# Mutating a minibinder against a Chitinophaga DUF2185 protein

Our target was a DUF2185 domain-containing protein from Chitinophaga, possibly a single domain of it.

Target sequence: MNSFNDPLNTAVFTTRFVIKDGELIHHVFHHEDDGAWEFTGATQAQDDKDYMVVALEEIIMRDATVMELSDLPLGEGAYRPSKDAPWQRFELENH

Starting minibinder sequence: EEVKILEIEIDPSIFKGMDPEEFPDQFRKILKRFFKIIRRRRGDNDDDDEEEIEEIIEEALESLVEKAEEYAGEDIEILIRILRAKIRKE

A model of the two together, with the target as the first chain:
């Protein structure tokens, strides 16, 4: 089963709530301007310390369902309200 | 002697096996995205500040290039601390 075109050590953005607390990933962003991936849960980051940059592999190990989004185009995001819900794709706002 | 550069935690495994000459470009990409994420959270007007962010990034990269051979694998913490200090003076 193929996944992302990006190498597994690609830098991606996430939160300490996902990585350290095991929070479900609810949002995925594939930013158009720089191609960066961002994975966040329900808890909103409030400070710099809440953000983490990790290898893409770390996200996949924690939640393999993100592999369904490996073809998410630049400038799109995906959301799900719960682990049993399908990903719902949307366009990111520019600017 | 240990310097905690910034509050964001960066996993050094993203640089594993990377040619040190690639570090500045990778750091630039990470920092640009990080500042955009922070600004989005704060609700700042991002039209005025893109040039300022670019200046901060360029200064940080210049410092990183001067020390790149010295900081293999841990340079990102130092770079982030430099950029955090510049943001706080604003």
């Amino acid at each position: 089963m193929n996944s992302f075109n990006d190498p597994l050590n690609t830098a991606v953005f996430t939160t300490r709530f996902v990585i350290k607390d095991g929070e479900l990933i609810h949002h995925v962003f594939h930013h158009e301007d720089d191609g960066a991936w961002e994975f966040t849960g329900a808890t909103q980051a409030q400070d710099d310390k809440d953000y983490m940059v990790v290898a893409l592999e770390e996200i996949i190990m924690r939640d393999a369902t993100v592999m369904e989004l490996s073809d998410l185009p630049l400038g799109e995001g995906a959301y799900r309200p719960s682990k049993d819900a399908p990903w719902q794709r949307f366009e990111l706002e520019n600017h | 002697e240990e310097v905690k550069i910034l509050e964001i935690e960066i996993d050094p495994s993203i640089f594993k096996g990377m040619d040190p000459e690639e570090f500045p470009d990778q750091f630039r990409k990470i920092l640009k995205r990080f500042f955009k994420i922070i600004r989005r959270r704060r609700g700042d007007n991002d039209d005025d500040d893109e040039e300022e962010i670019e200046e901060i990034i360029e200064e940080a990269l210049e410092s990183l290039v001067e020390k790149a051979e010295e900081y293999a694998g841990e340079d990102i913490e130092i770079l982030i601390r430099i950029l955090r200090a510049k943001i706080r003076k604003e």

Every structure and binding outcome here came from computation, and none was measured.

## 1. I8N+E9S

The predicted consequence of I8N+E9S was greatly weakened binding, so the starting design remained the incumbent, our best so far. Both positions lay in the binder's first strand. I8 had rested against the target's Y51, M52 and V53, while E9 made backbone hydrogen bonds to Y51 and V53 and a salt bridge to the target's K20. The mutant could not be placed reliably, but small polar side chains plausibly covered this greasy surface poorly.

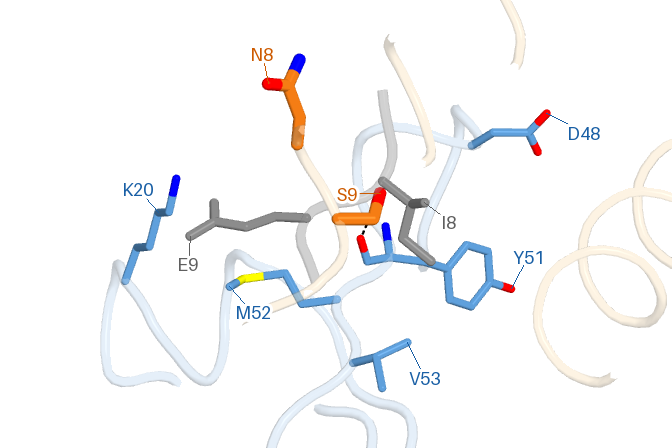
E9S and I8N near the target's K20, Y51, M52 and V53, with old side chains gray, new ones orange and target residues blue. Throughout, dashed lines are the polar contacts of just the one model drawn; only those that persist from model to model count as bonds in the text.

## 2. I10Q+F34H

We next modeled I10Q+F34H, and it appeared to impair binding severely. The binder's I10 had touched the target's V53, and F34, on the binder's first helix, had met the target's F13, D48 and Y51. No dependable pose emerged. Both mutations brought polarity to largely hydrophobic contacts, and either could have been responsible.

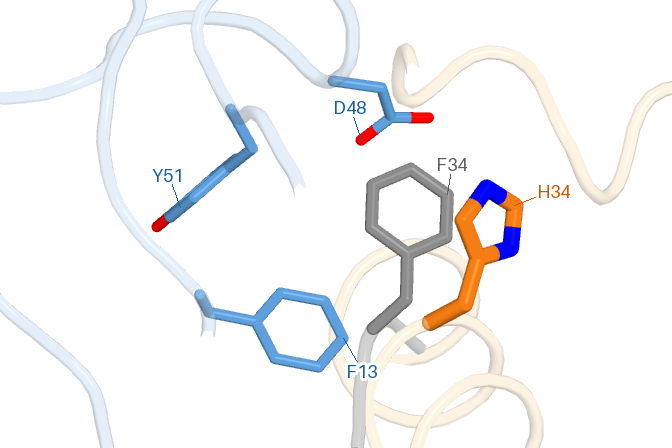
F34H beside the target's F13, D48 and Y51.

## 3. R33Y+R41F

Computed against the incumbent, R33Y+R41F was negative for binding. The binder's R33 had lain along the target's F13, H31 and A36, forming salt bridges with D33 and D34. Tyrosine kept F13 and hydrogen-bonded to the target's E38, but gave up those charge pairs. Farther along the helix, phenylalanine traded R41's hydrogen bond to the target's Y51 for contact with A45, Q46 and D47. My inference is that the acidic loop preferred arginine at binder position 33, though neither mutation was tested alone.

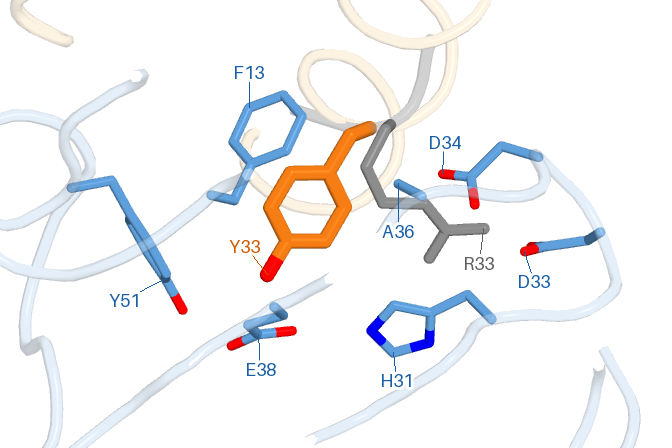
R33Y among the target's F13, H31, D33, D34 and E38.

## 4. E7G+S13E+I14V

In this mutant, E7G+S13E+I14V rendered the binder less sticky in the prediction. The binder's E7 had leaned on the target's K49. In the following loop, S13 had grazed the target's N9 and A55, and I14 had covered A11, V54 and A55. The new pose was uncertain. Glycine may have loosened the strand, or valine may have fallen short of the hydrophobic patch.

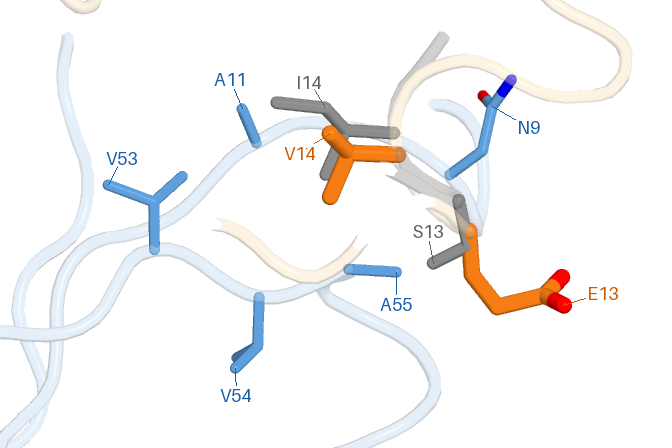
I14V and S13E near the target's N9, A11, V54 and A55.

## 5. E9M+K16S

Where E9M+K16S was made, predicted affinity was roughly preserved, and the incumbent stayed. The binder's M9 retained contact with the target's M52 and the backbone bond to V53, but lost the K20 salt bridge and the backbone bond to Y51. In the binder's loop, S16 made a backbone hydrogen bond to the target's N9, which lysine had only brushed. The salt bridge therefore looked dispensable, unless this new bond compensated.

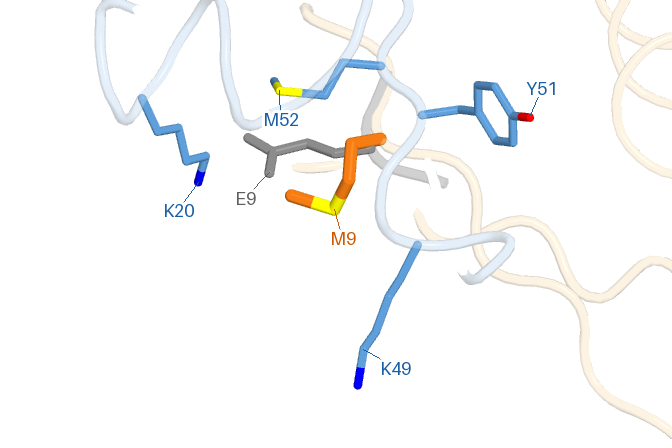
E9M near the target's K20, K49, Y51 and M52.

## 6. I8K+D11E+R42E

The computed consequence of I8K+D11E+R42E was much weaker binding, with no trustworthy pose. Lysine put a charge where the binder's I8 had met the target's Y51, M52 and V53. Glutamate kept the negative charge that the binder's D11 had held near the target's E58, and R42E added another near the target's D48. Any of these could have been unfavorable.

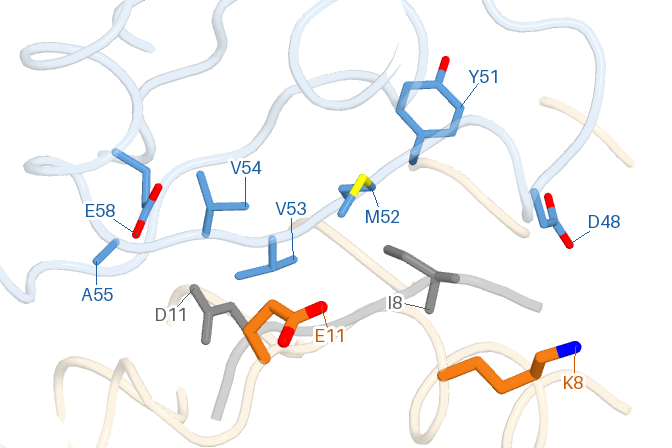
D11E and I8K along the target's Y51, M52, V53, V54 and E58.

## 7. I37K+R84H

Here we modeled I37K+R84H, and it appeared to impair binding. The binder's I37 had nestled against the target's F13, E38 and Y51, whereas R84, on the binder's second strand, had no lasting target contact. The mutant's placement was unreliable, but I would suspect the loss of isoleucine beside those aromatic rings.

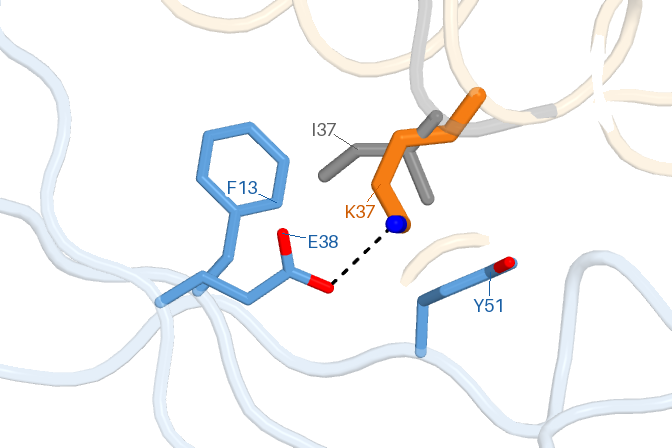
I37K beside the target's F13, E38 and Y51.

## 8. E7M+K36Q+R40N

Set against the incumbent, E7M+K36Q+R40N was computed to be negative for binding. The binder's helix had offered K36 to the target's D33 and R40 to its E38. Neutral amides could not form those salt bridges, which may explain the decline. However, the binder residue beside the target's K49 changed too, and no clear pose was available.

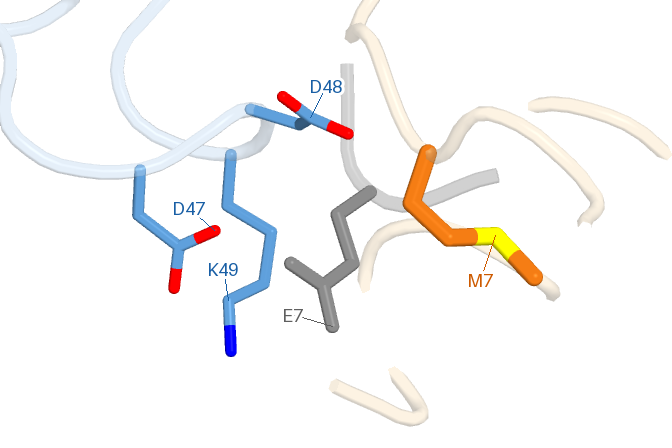
E7M near the target's D47, D48 and K49.

## 9. E7W+R84H

In the model, E7W+R84H left the binder about as sticky as before, and it was not adopted. The binder's W7 lay against the target's K49, as glutamate had, and H84 stayed out of the interface. Position 7 apparently did not require an acid. The tolerance of R84H here also pointed toward I37K as the trouble in mutant 7.

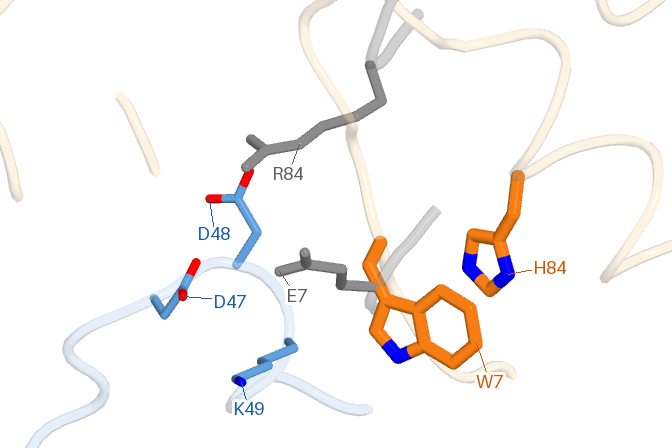
E7W and R84H, shown with the target's D47, D48 and K49.

## 10. E7N+S13P

With E7N+S13P, the binder's predicted affinity slipped. Asparagine shortened the side chain beside the target's K49, while proline constrained the binder's loop near the target's N9 and A55. Either might have disturbed the fit, but the pose was too uncertain to tell us.

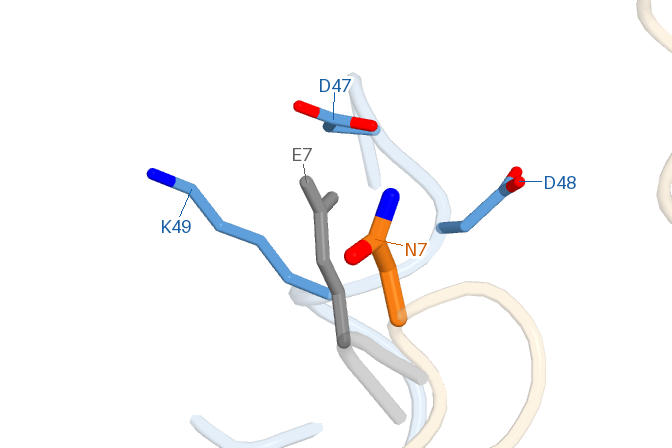
E7N near the target's D47, D48 and K49.

## 11. I8V+I10V

The modeled consequence of I8V+I10V was weakened binding, without a convincing pose. Both binder isoleucines had contacted the target's V53, with I8 also reaching Y51 and M52. Valine is hydrophobic and suits a strand, but is one carbon smaller. This suggested that reach mattered at one or both positions.

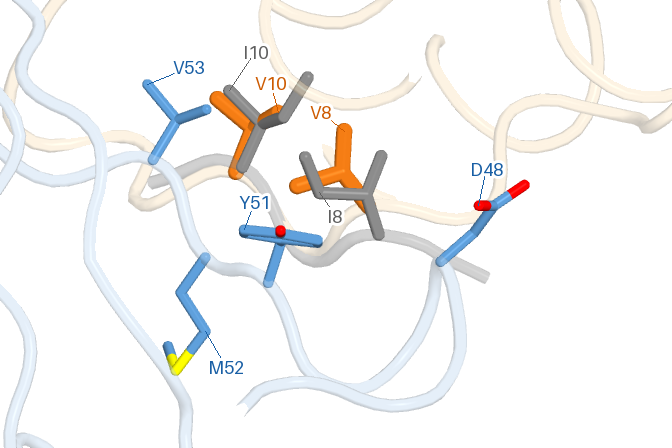
I8V and I10V facing the target's Y51, M52 and V53.

## 12. E9W+D11H+I38R

We then modeled E9W+D11H+I38R, and it appeared to enhance binding, so it became the incumbent. The binder's W9 lay against the target's K49, giving up glutamate's links to K20, Y51 and M52. H11 removed a negative charge near the target's E58 and touched M52, V54 and E58. Both residues kept their backbone bonds to the target's V53.

On the binder's helix, R38 formed a salt bridge with the target's D48, which isoleucine had scarcely reached. The binder's S13 also gained a hydrogen bond to the backbone of the target's A55. A better match to the target's acidic residues is a reasonable explanation, but the credit belongs to the set.

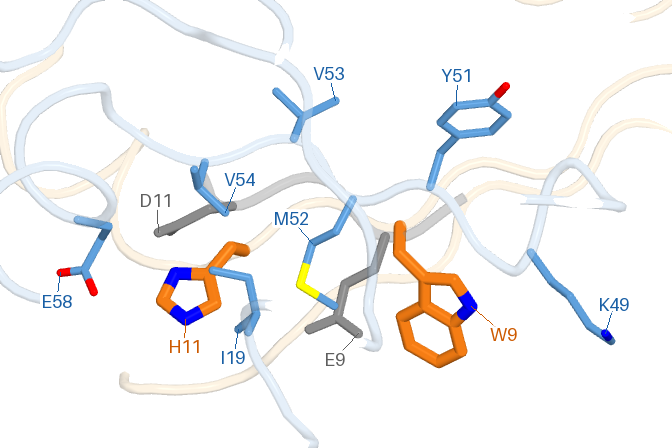
D11H and E9W near the target's K49, M52, V53, V54 and E58.

## 13. E7M+F34N

Computed against this new incumbent, E7M+F34N was strongly negative for binding, and no reliable pose was found. The binder's E7 had only skimmed the target's D48 and K49, while F34 had sat against F13, D48 and Y51. As in mutant 2, a polar residue facing those rings seemed the likelier problem.

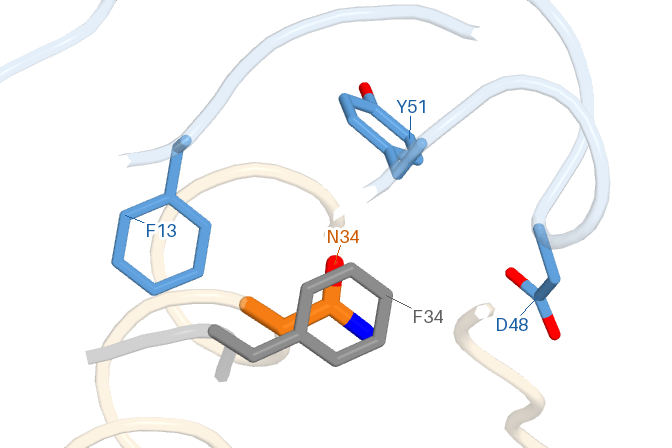
F34N beside the target's F13, D48 and Y51.

## 14. E7G+I14V+K16R

In this prediction, E7G+I14V+K16R rendered the binder far less sticky. The binder's V14 kept the target's V53 and V54 but lost A11 and A55, while G7 and R16 remained marginal contacts. The salt bridge from the binder's E77 to the target's K20 also vanished. Valine may have underfilled the patch, although E7G accompanied it both times it was tried.

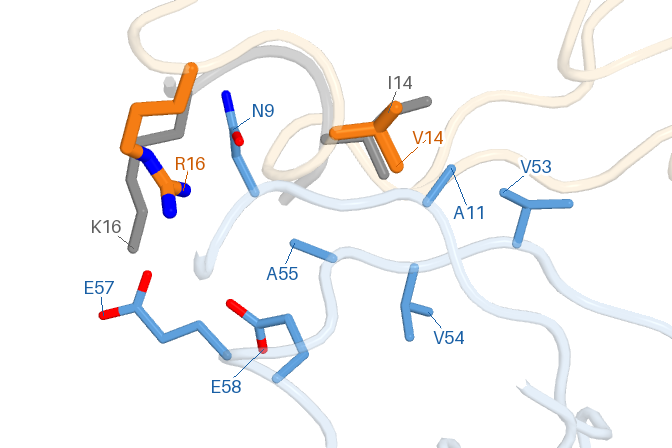
I14V and K16R near the target's A11, V53, V54, A55 and E58.

## 15. I8L+R41Q

Where I8L+R41Q was made, predicted affinity climbed, and both mutations were carried forward. In the previous incumbent, the binder's I8 had reached only the target's V53, and leucine added Y51. The binder's Q41 gave up arginine's salt bridge to the target's E38 and hydrogen bond to Y51, but stayed against Y51 and bonded to the backbone of A45. Leucine's shape may have suited this surface better, though glutamine could also have contributed.

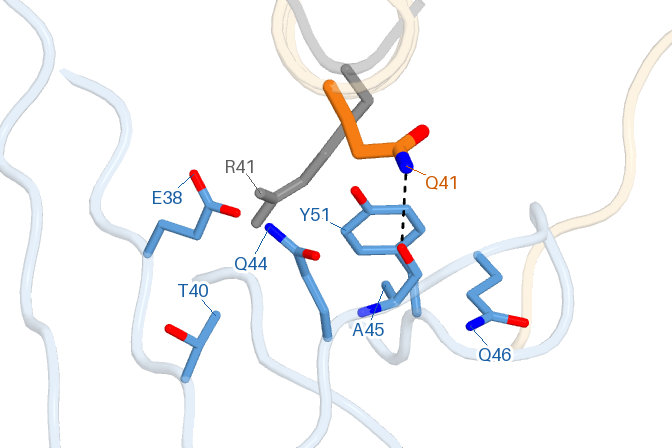
R41Q near the target's E38, A45 and Y51.

## 16. E7N+I14W

The predicted consequence of E7N+I14W was sharply weakened binding. The binder's N7 exchanged contacts with the target's D48 for a backbone bond to K49. W14 touched the target's A11, V53 and V54, just as isoleucine had, and the binder's E77 lost its salt bridge to the target's K20. These contacts did not readily explain so large a drop, though tryptophan may have been too bulky.

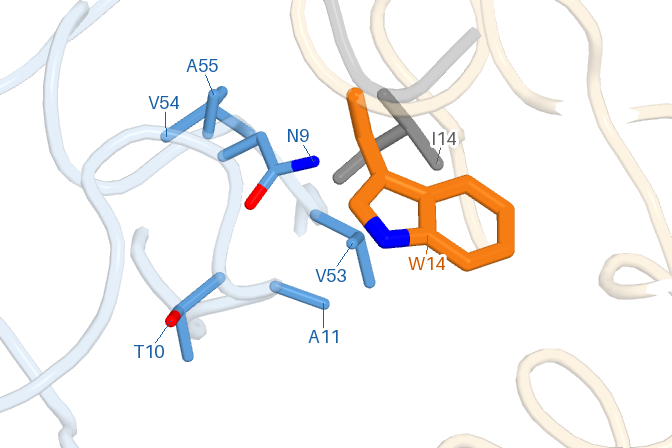
I14W beside the target's A11, V53 and V54.

## 17. F34E+I37Q

When F34E+I37Q was modeled, it appeared to impair binding greatly. Both binder positions had rested on the target's F13 and Y51. Now E34 only grazed F13, and Q37 only grazed the target's H31 and E38. The binder's I30 lost F13 as well, and its K36 lost the target's D33. The polar pair seemed to have loosened the helix's hold on the aromatic patch.

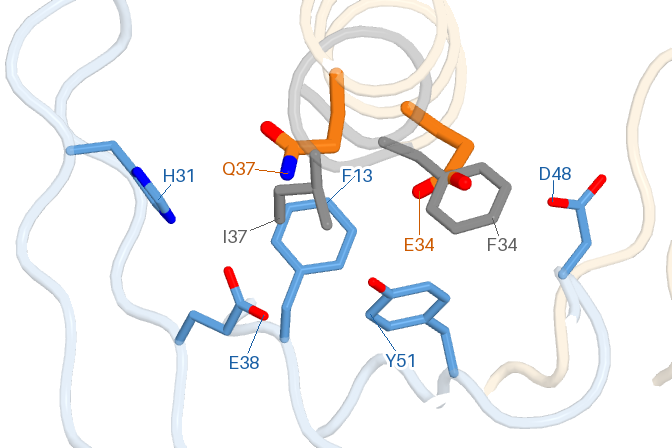
I37Q and F34E near the target's F13, H31, E38 and Y51.

## 18. F34A+Q41L

Computed against the incumbent, F34A+Q41L was positive for binding, and it took over. The binder's A34 made only faint contact with the target's F13, but the binder's L8 now reached that ring. L41 replaced glutamine's hydrogen bond with a fit against the target's A45, D47 and Y51. The binder's strand also gained contacts, from L6 to the target's D48 and from E7's backbone to K49.

So the ring at binder position 34 was dispensable in this setting. Alanine may have made room for L8 without adding polarity, but we cannot separate its effect from that of L41.

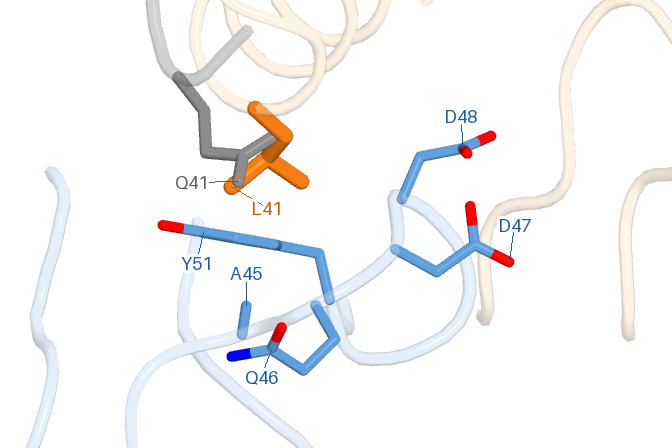
Q41L beside the target's A45, D47 and Y51.

## 19. I14M+I37K

In the model, I14M+I37K rendered the binder much less sticky. The binder's M14 kept isoleucine's contacts and added the target's A55, while K37 stayed against the target's F13 and Y51 and gained a salt bridge to E38. Yet the binder's L8 lost both rings, and its E7 lost the backbone bond to the target's K49. Charge beside the aromatic patch may have unsettled the strand, consistent with mutant 7, though methionine could share the blame.

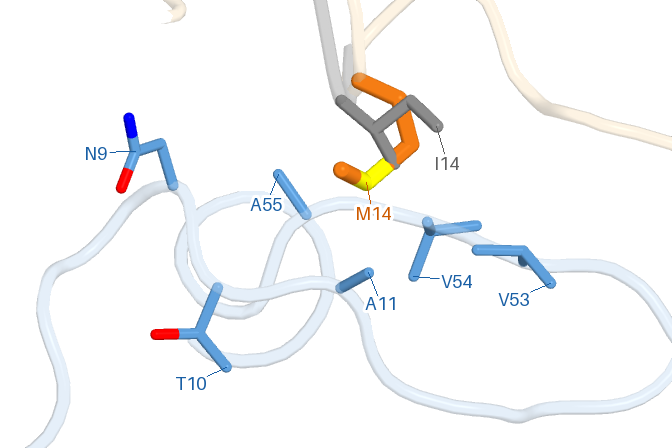
I14M near the target's A11, V53, V54 and A55.

## The final design and what this target wants

The overall best was mutant 18, carrying I8L+E9W+D11H+F34A+I38R+R41L relative to the start. It was predicted to bind far better than the starting design, with a confidently modeled interface.

Final sequence: EEVKILELWIHPSIFKGMDPEEFPDQFRKILKRAFKIRRRLRGDNDDDDEEEIEEIIEEALESLVEKAEEYAGEDIEILIRILRAKIRKE

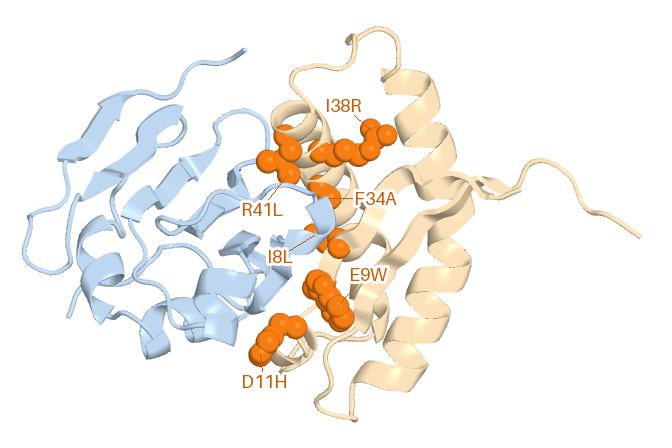
The whole final complex, with the target pale blue, the binder pale orange and side chains that differ from the start as orange spheres.

Since mutations always came in groups, preferences at single positions remain inferences. The predictions favored a binder strand paired with the target's backbone at K49, Y51 and V53, through binder positions 7, 9 and 11. Tryptophan at 9 and histidine at 11 suited that arrangement. They also favored medium-sized hydrophobic side chains over the target's A11, F13, Y51, V53 and V54: leucine at binder positions 8 and 41, and isoleucine at 10, 14, 30 and 37. Alanine served at 34 alongside those leucines.

Around that center, the predictions favored positive charge, with the binder's R33 and K36 facing the target's D33, R38 beside D48, and R40 facing E38. The binder's E77 answered the target's K20. They disfavored mutants with polar or charged residues at binder positions 8, 10, 34 or 37, valine at 8 and 10 together, or any of the replacements tried for I14.